The target is a DUF6664 domain-containing protein from Bacillota, possibly a single domain of it.

Target sequence: MRKPGEINSLFAHLYCINMGSIISVELKLSEVRAVSDEFRFETFVDAHSNIFREYLSSVIARLPESNEDYRAIQEQMKAIFQQYPKVLEAVDTETAAELSQQECAALIKVMELRNNLTDIEMQTVYFRGCYDGVGYLKKAGIL

Starting minibinder sequence: DDEEARYAVGAIFGLHALVEFIPDPGLKRALVEALNRIYERSEELGRVPTLDELAEIVRSTFREFQ

Backbone model:
């Protein structure tokens, strides 16, 4: 049965790869090497997908402690699941269940909240990557 | 050492992500070349390079472009 964190990690992985591909294609004289670099980055990630997934998961795992909006969304989802246990069960088992109109509305809200969490997660992963890149260049004595 | 590999992958991802945000064309070219060498070294090693191995590649590449 699929865990929520695994889906988020896969999505962030695919998103980051697509972002890098788009950015690299728009460069000038380094474009031939940049295009080659983008393909090699994707190949590198594929070859080390477990480690890359763990990196992404470690970044996301800090959000409950560091991001108030993220925490607030988590608390809203928790409250909905406490009020509607059948909605929680349906999400956890990923099986069809007969839900009332109110339970269906609650499920729709949970899906919206999950999407909002994913937006924060993807933004956080992107900026953390950039931040870590700068930090690494400073550590290497380049900046 | 799984933790070392995770930090190294994070560093490589960060360097890749930074390419678009470097305004200086010379530094941008140096970073792209460093990444290419990192990928080549990873293939040769059959593993993710360590942070020290990354640092050596990055430093040596940037010296060539200076």
């Amino acid at each position: 049965m699929r865990k929520p964190g695994e889906i988020n990690s896969l999505f962030a992985h695919l998103y980051c790869i697509n972002m890098g591909s788009i950015i690299s294609v728009e460069l000038k004289l380094s474009e031939v090497r940049a295009v080659s670099d983008e393909f090699r980055f994707e190949t590198f990630v594929d070859a080390h997908s477990n480690i890359f997934r763990e990196y992404l998961s470690s970044v996301i795992a800090r959000l409950p402690e560091s991001n108030e909006d993220y925490r607030a969304i988590q608390e809203q989802m928790k409250a909905i699941f406490q009020q509607y246990p059948k909605v929680l069960e349906a999400v956890d088992t990923e099986t069809a269940a007969e839900l009332s109109q109110q339970e269906c509305a609650a499920l729709i809200k949970v899906m919206e909240l999950r999407n909002n969490l994913t937006d924060i997660e993807m933004q956080t992963v992107y900026f953390r990557g950039c931040y870590d890149g700068v930090g690494y260049l400073k550590k290497a004595g380049i900046l | 050492d799984d933790e070392e590999a995770r930090y190294a992958v994070g560093a490589i991802f960060g360097l890749h992500a930074l390419v678009e945000f470097i305004p200086d064309p010379g530094l941008k070219r140096a970073l792209v070349e460093a990444l290419n060498r990192i990928y080549e070294r990873s293939e040769e090693l059959g593993r993710v390079p360590t942070l020290d191995e990354l640092a050596e590649i990055v430093r040596s590449t940037f010296r060539e472009f200076q």

All structures and binding outcomes described here are computed, not measured.

The first mutant combines two replacements in the binder's first helix, His16Ile and Leu18Asp. Their predicted effect is to reduce binding. In the parent sequence, His16 rests against target Phe41, while Leu18 lies on target Cys130, Gly133 and Val134. The mutant cannot be placed reliably on the target. A charged aspartate probably suits that nonpolar patch poorly, but either replacement could be responsible, and neither is kept.

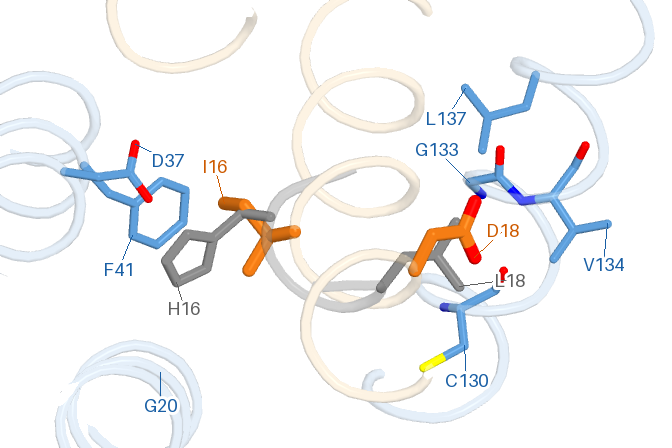
Leu18Asp and His16Ile, laid onto the parent's pose near target Phe41, Cys130, Gly133 and Val134, with old side chains gray, new ones orange and target residues blue. In every panel, a dashed line is a polar contact in that particular model; a bond that most other predictions lack is treated as absent in the text.

Predicted affinity for the Glu20Asp, Arg47Pro mutant goes down. Binder Glu20, in the first helix, has no consistent partner on the target, and the loop residue Arg47 only grazes target His48. These contacts do little to explain why the modelled complex becomes uncertain. Proline may distort the loop, but its effect cannot be separated from that of the aspartate.

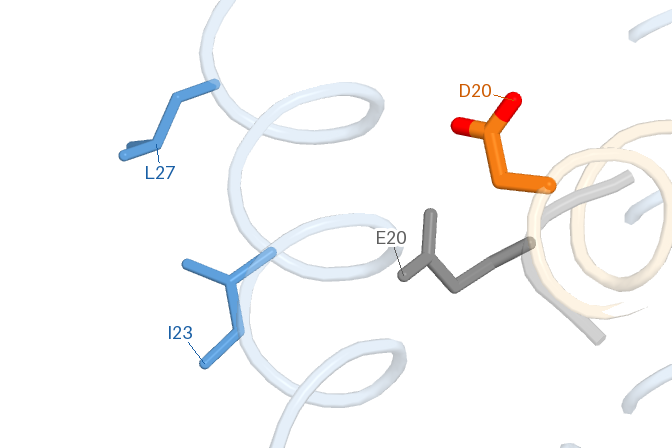
Glu20Asp, shown with target Ile23 and Leu27.

With Phe62Met, the complex is predicted to form about as readily as before. Phe62, in the binder's third helix, leans on target Ile142, which the more flexible methionine only brushes. Meanwhile, the backbone of binder Leu54 gains a hydrogen bond to target Tyr136. Close packing at position 62 seems dispensable, but with no clear gain the parent sequence stays.

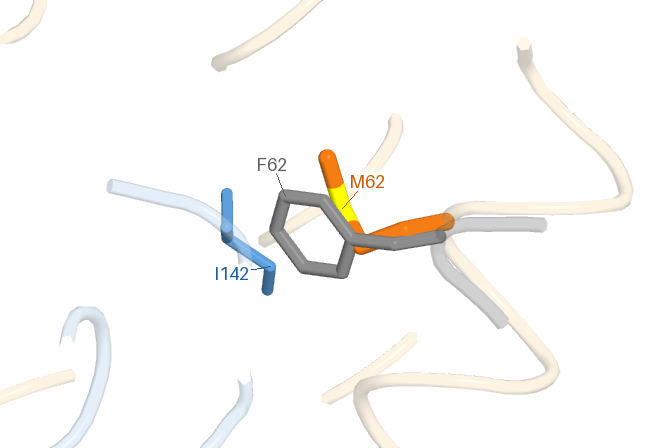
Phe62Met, shown with target Ile142.

Here Phe13Asp, in the first helix, is examined. Predicted binding is essentially unaffected by it. Binder Phe13 sits among target Phe41, Phe52, Tyr55, Val125 and Gly129, a hydrophobic setting well matched to an aromatic ring. Asp13 instead touches target Tyr126 and forms a hydrogen bond with it, and the binder adopts a different pose. The result therefore does not show that the original pocket accepts a charge. Phe13 is retained.

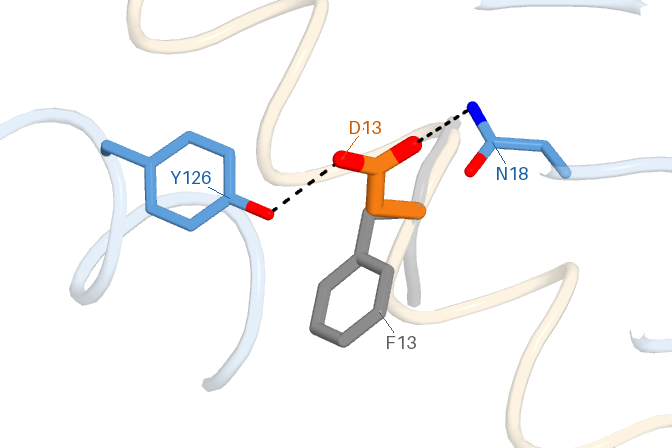
Phe13Asp near target Asn18 and Tyr126, with the old binder laid onto the new pose.

According to the model, Glu33Trp likely has little effect on binding. Glu33, in the binder's second helix, makes only glancing contact with target Arg33, and the tryptophan finds no lasting partner. A large hydrophobic side chain presumably adds little without a surface to cover, and it is not adopted.

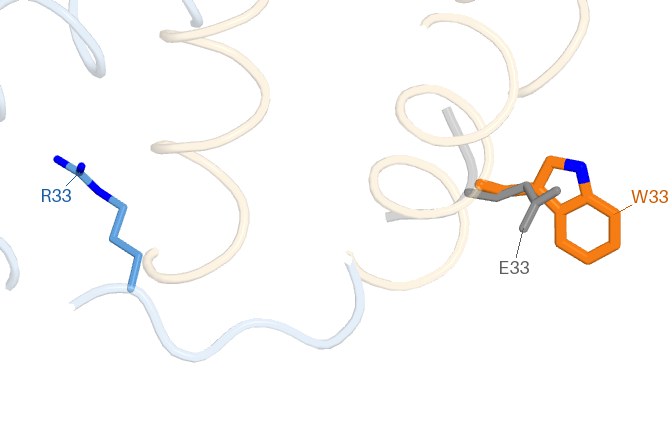
Glu33Trp, shown with target Arg33.

For Arg6Asn, the prediction is poorer binding. Arg6 extends from the binder's first helix to lie against target Glu54 and Tyr55, whereas the asparagine mutant has no dependable pose. Arginine offers a long chain to lay along a ring and a positive charge to complement a glutamate. The short, neutral asparagine offers neither, which may account for the loss.

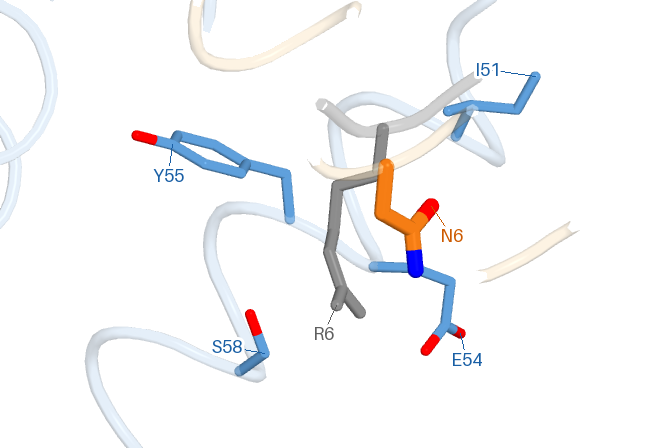
Arg6Asn, shown with target Ile51, Glu54, Tyr55 and Ser58.

What His16Met does, in the model, is weaken binding. Binder His16 contacts target Phe41, and although methionine often pairs well with aromatic rings, the mutant's placement becomes uncertain. Since this replacement is made alone, it shows that position 16 is sensitive in its own right. The site may need histidine's shape or polarity, and the parent sequence stands.

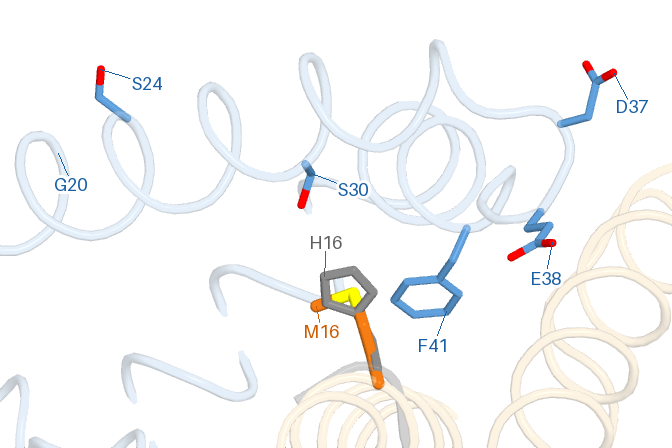
His16Met, shown with target Phe41, Asp37 and Glu38.

Predicted affinity for the Phe62Tyr mutant stays about the same. The tyrosine ring rests on target Ile142 as the phenylalanine does, while the backbone of binder Leu51 loses its hydrogen bond to target Tyr136. Taken with the methionine result, this suggests a position tolerant of different large side chains. Phe62 remains.

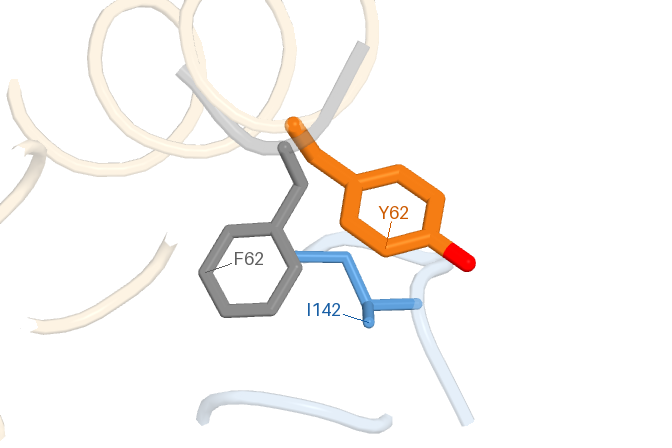
Phe62Tyr, shown with target Ile142.

With Gly10Tyr, the complex is predicted to form less readily. Gly10, in the binder's first helix, lies just within reach of target Tyr55, and the mutant yields no trustworthy arrangement of the two proteins. Glycine lets a helix approach its partner closely, so a bulky ring here probably crowds the interface. The replacement is dropped.

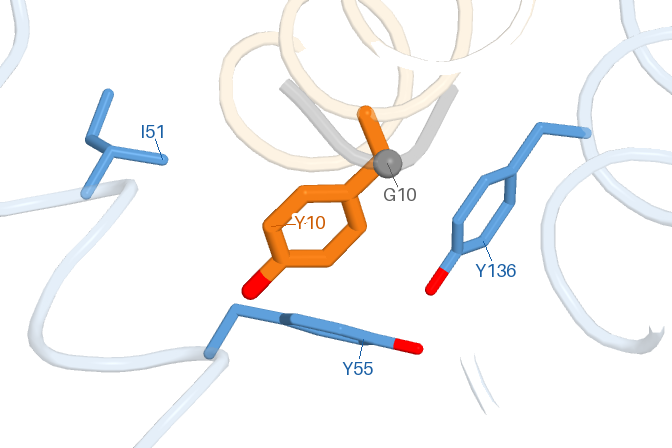
Gly10Tyr, shown with target Ile51, Tyr55 and Tyr136.

Ser42Pro, in the second helix, is examined next. Modelled binding is diminished by it. Binder Ser42 touches target Phe44 and forms a hydrogen bond with target His48, while the proline mutant has no well-defined pose. Proline lacks both the serine hydroxyl and the backbone NH that helps hold a helix together, and either loss could matter.

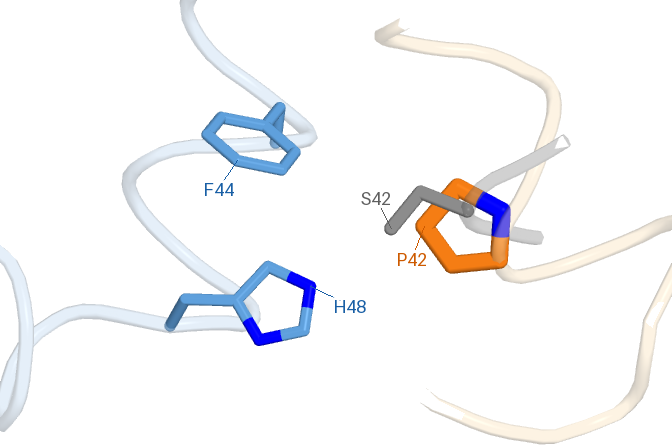
Ser42Pro, laid onto the parent's pose beside target Phe44 and His48.

The model suggests that His16Gln and Asn36Glu together have little effect on binding. Binder Gln16 preserves the contact with target Phe41. In the second helix, Asn36 only skirts target Arg33, Asp37 and Arg40; Glu36 forms a salt bridge with Arg40 but also approaches the like charge of Asp37, so attraction and repulsion may cancel. Comparison with the isoleucine and methionine mutants hints that position 16 prefers a polar side chain, though only methionine is tested alone. Neither replacement is carried forward.

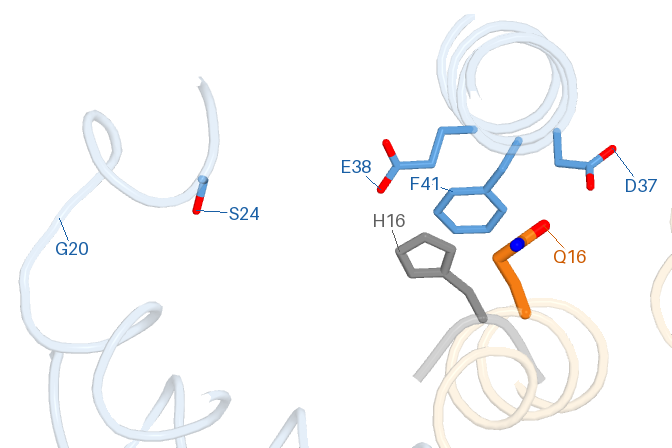
His16Gln, shown with target Phe41, Asp37 and Glu38.

The computed verdict on Gly14Leu is poorer binding. Gly14, in the binder's first helix, lightly meets target Gly129 and Gly133, and with leucine the binder no longer settles convincingly on the target. Facing glycines allow two helices to come almost backbone to backbone, and an added side chain probably pushes them apart.

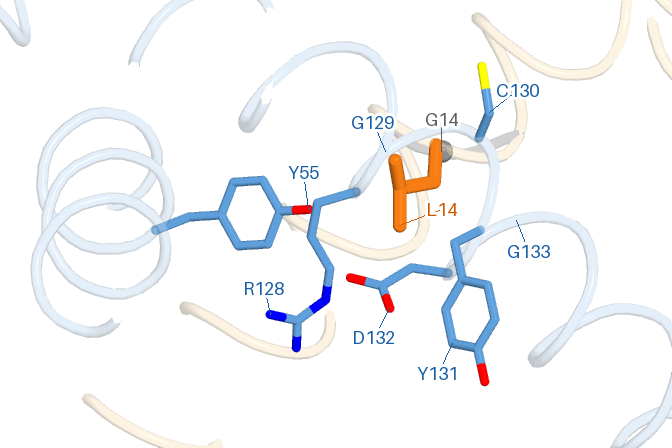
Gly14Leu, laid onto the parent's pose near target Gly129, Cys130 and Gly133.

What Val58Leu is predicted to do is boost binding. Val58, in the binder's third helix, contacts target Ile142, and the longer leucine keeps that contact while also reaching target Tyr136. Binder Leu54 now lies against Tyr136 too, and binder Leu15 trades Tyr136 for target Gly133. The extra carbon appears to fill hydrophobic space that valine leaves open. This mutant becomes the parent sequence.

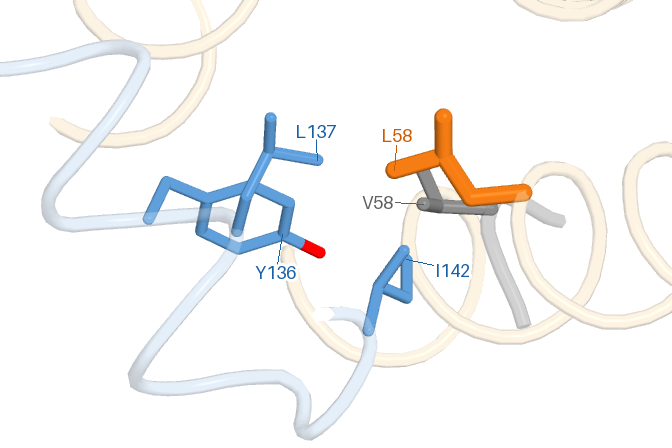
Val58Leu, shown with target Tyr136, Leu137 and Ile142.

Predicted affinity for the Gly14Thr, Leu18Val mutant goes down sharply. In the parent sequence, binder Gly14 skims target Gly129, Cys130 and Gly133, and binder Leu18 covers target Cys130, Gly133 and Val134. No reliable pose survives the change. Threonine adds bulk where leucine is already disfavored, and valine shortens the reach of position 18, but their shares of the loss are unknown. Both are discarded.

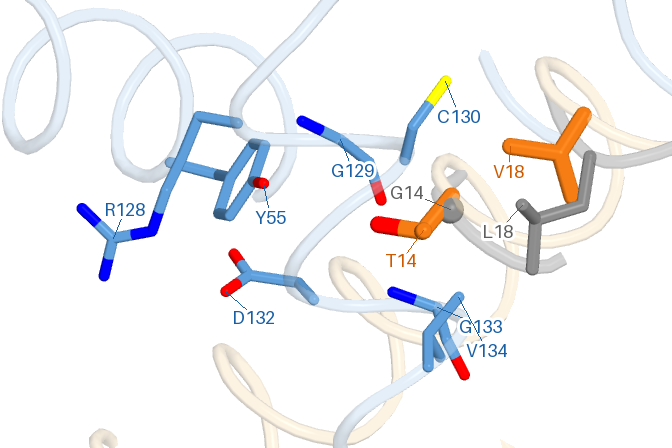
Leu18Val and Gly14Thr, laid onto the parent's pose near target Gly129, Cys130, Gly133 and Val134.

With Tyr39Leu and Val48Leu, the complex is predicted to form more readily. In the binder's second helix, Leu39 keeps the tyrosine's contacts with target Arg40 and Phe44 but exchanges Phe41 for Thr43. In the following loop, Leu48 meets target Phe44 and His48, as valine does. Farther away, binder Tyr7 gains contact with target Asp132 and Tyr136, including a hydrogen bond to the Tyr136 backbone. Binder Leu18 loses target Gly133 and Val134, and binder Phe21 loses target Tyr126. The leucines may reseat the binder by fitting better around Phe44, though neither can be credited alone. Both enter the parent sequence.

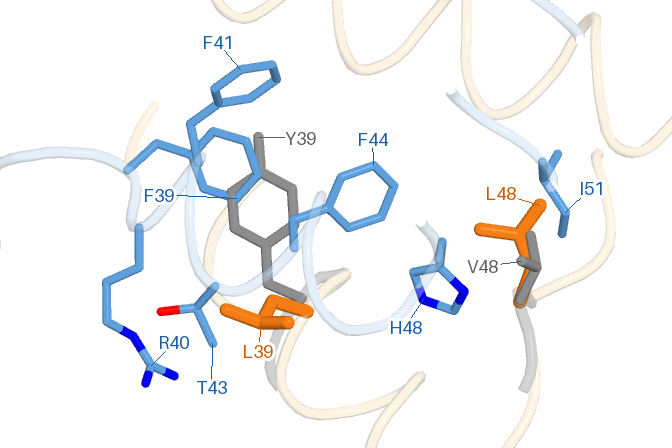
Tyr39Leu and Val48Leu, shown with target Arg40, Phe41, Thr43, Phe44 and His48.

Here Leu54Gln, in the third helix, is examined. Predicted binding is enhanced by it. In the current parent sequence, Leu54 makes only slight contact with target Tyr136, whereas Gln54 both lies against it and forms a hydrogen bond with it. Binder Ile12 and Leu15 also gain contact with Tyr136, and binder Ala11 with target Asp132. In exchange, the backbones of binder Leu51 and Ala55 lose their hydrogen bonds to Tyr136, and binder Arg59 leaves target Ile142. Glutamine seems to suit the tyrosine because it supplies both a nonpolar stem and a polar tip. The replacement is carried forward.

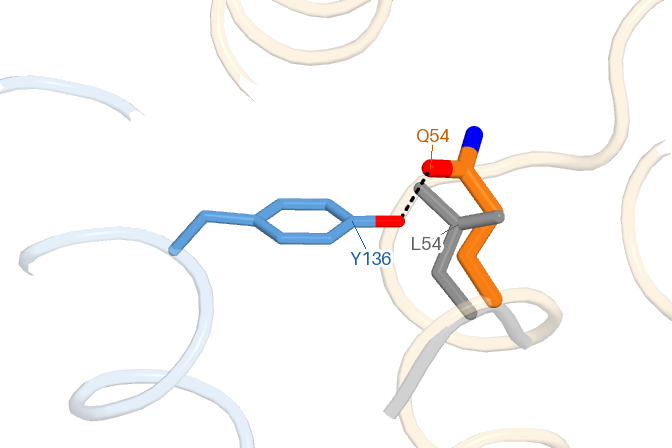
Leu54Gln, shown with target Tyr136.

By the model's account, Ile12Val likely diminishes binding. Ile12, in the binder's first helix, spans target Phe39, Phe44 and Tyr136; valine, a carbon smaller, reaches only the phenylalanines. Binder Leu15 also loses Tyr136, and binder Tyr7 and Ala11 lose target Lys139 and Asp132, respectively. The backbone hydrogen bonds from binder Leu51 and Ala55 to Tyr136 return, and binder Leu48 picks up target Ile51, but these apparently do not make up for the looser packing. Ile12 stays.

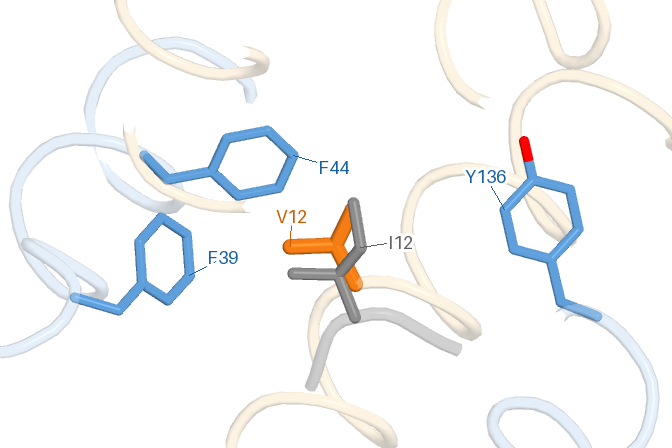
Ile12Val, shown with target Phe39, Phe44 and Tyr136.

For Leu15Ile, the prediction is that binding is about unchanged. Either side chain, projecting from the binder's first helix, contacts target Gly133, Tyr136 and Leu137. Binder Leu31 gains target Leu137, while binder Tyr7 and Phe65 lose target Lys139 and Val35, respectively. Hydrophobic volume seems to matter more here than the point of branching, and Leu15 is retained.

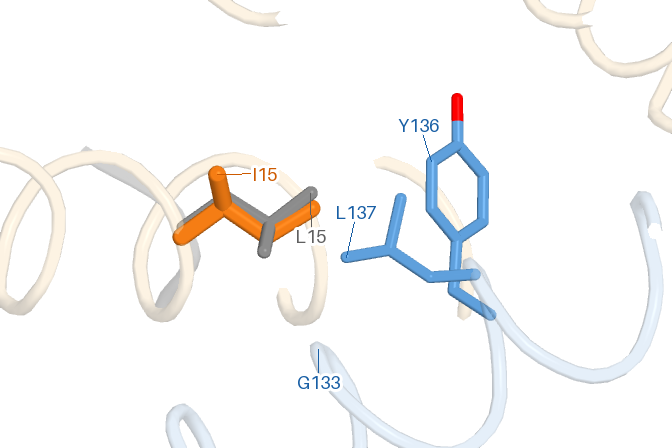
Leu15Ile, shown with target Gly133, Tyr136 and Leu137.

The best design overall carries Tyr39Leu, Val48Leu, Leu54Gln and Val58Leu. It is predicted to bind far better than the starting design, and its interface is modelled with confidence.

Final sequence: DDEEARYAVGAIFGLHALVEFIPDPGLKRALVEALNRILERSEELGRLPTLDEQAEILRSTFREFQ

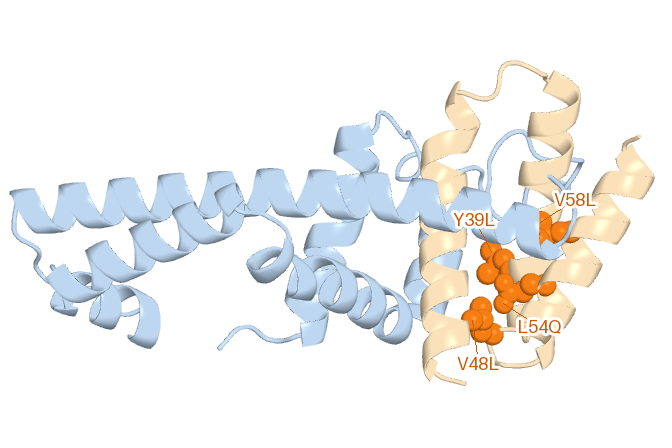
The whole final complex, with the target pale blue, the binder pale orange and the side chains that differ from the start as orange spheres.

The predictions favor a binder that fits closely around the target's aromatic residues. Around target Phe39, Phe41, Phe44 and Phe52, the binder's first helix supplies hydrophobic Val9, Ile12 and Phe13, with Ile12 long enough to reach target Tyr136 as well. Leucines at binder positions 39 and 48, favored as a pair, flank target Phe44. Target Tyr136 is best served by a mixture of packing and hydrogen bonding, from binder Tyr7, leucine or isoleucine at 15, glutamine at 54 and leucine at 58, which also covers target Leu137, Ala140 and Ile142.

Among the polar positions, the predictions favor keeping binder Arg6 beside target Glu54, Ser42 bonded to target His48, and histidine or perhaps glutamine at 16, against target Phe41. Binder positions 33 and 62 appear more forgiving. The changes to avoid are bulk at binder Gly10 and Gly14, shorter side chains at 6 and 12, methionine at 16 and proline at 42. Binder Leu18 is also best left in place, although the evidence comes only from double mutants, and Phe13 is worth keeping because aspartate there changes the pose without a predicted gain.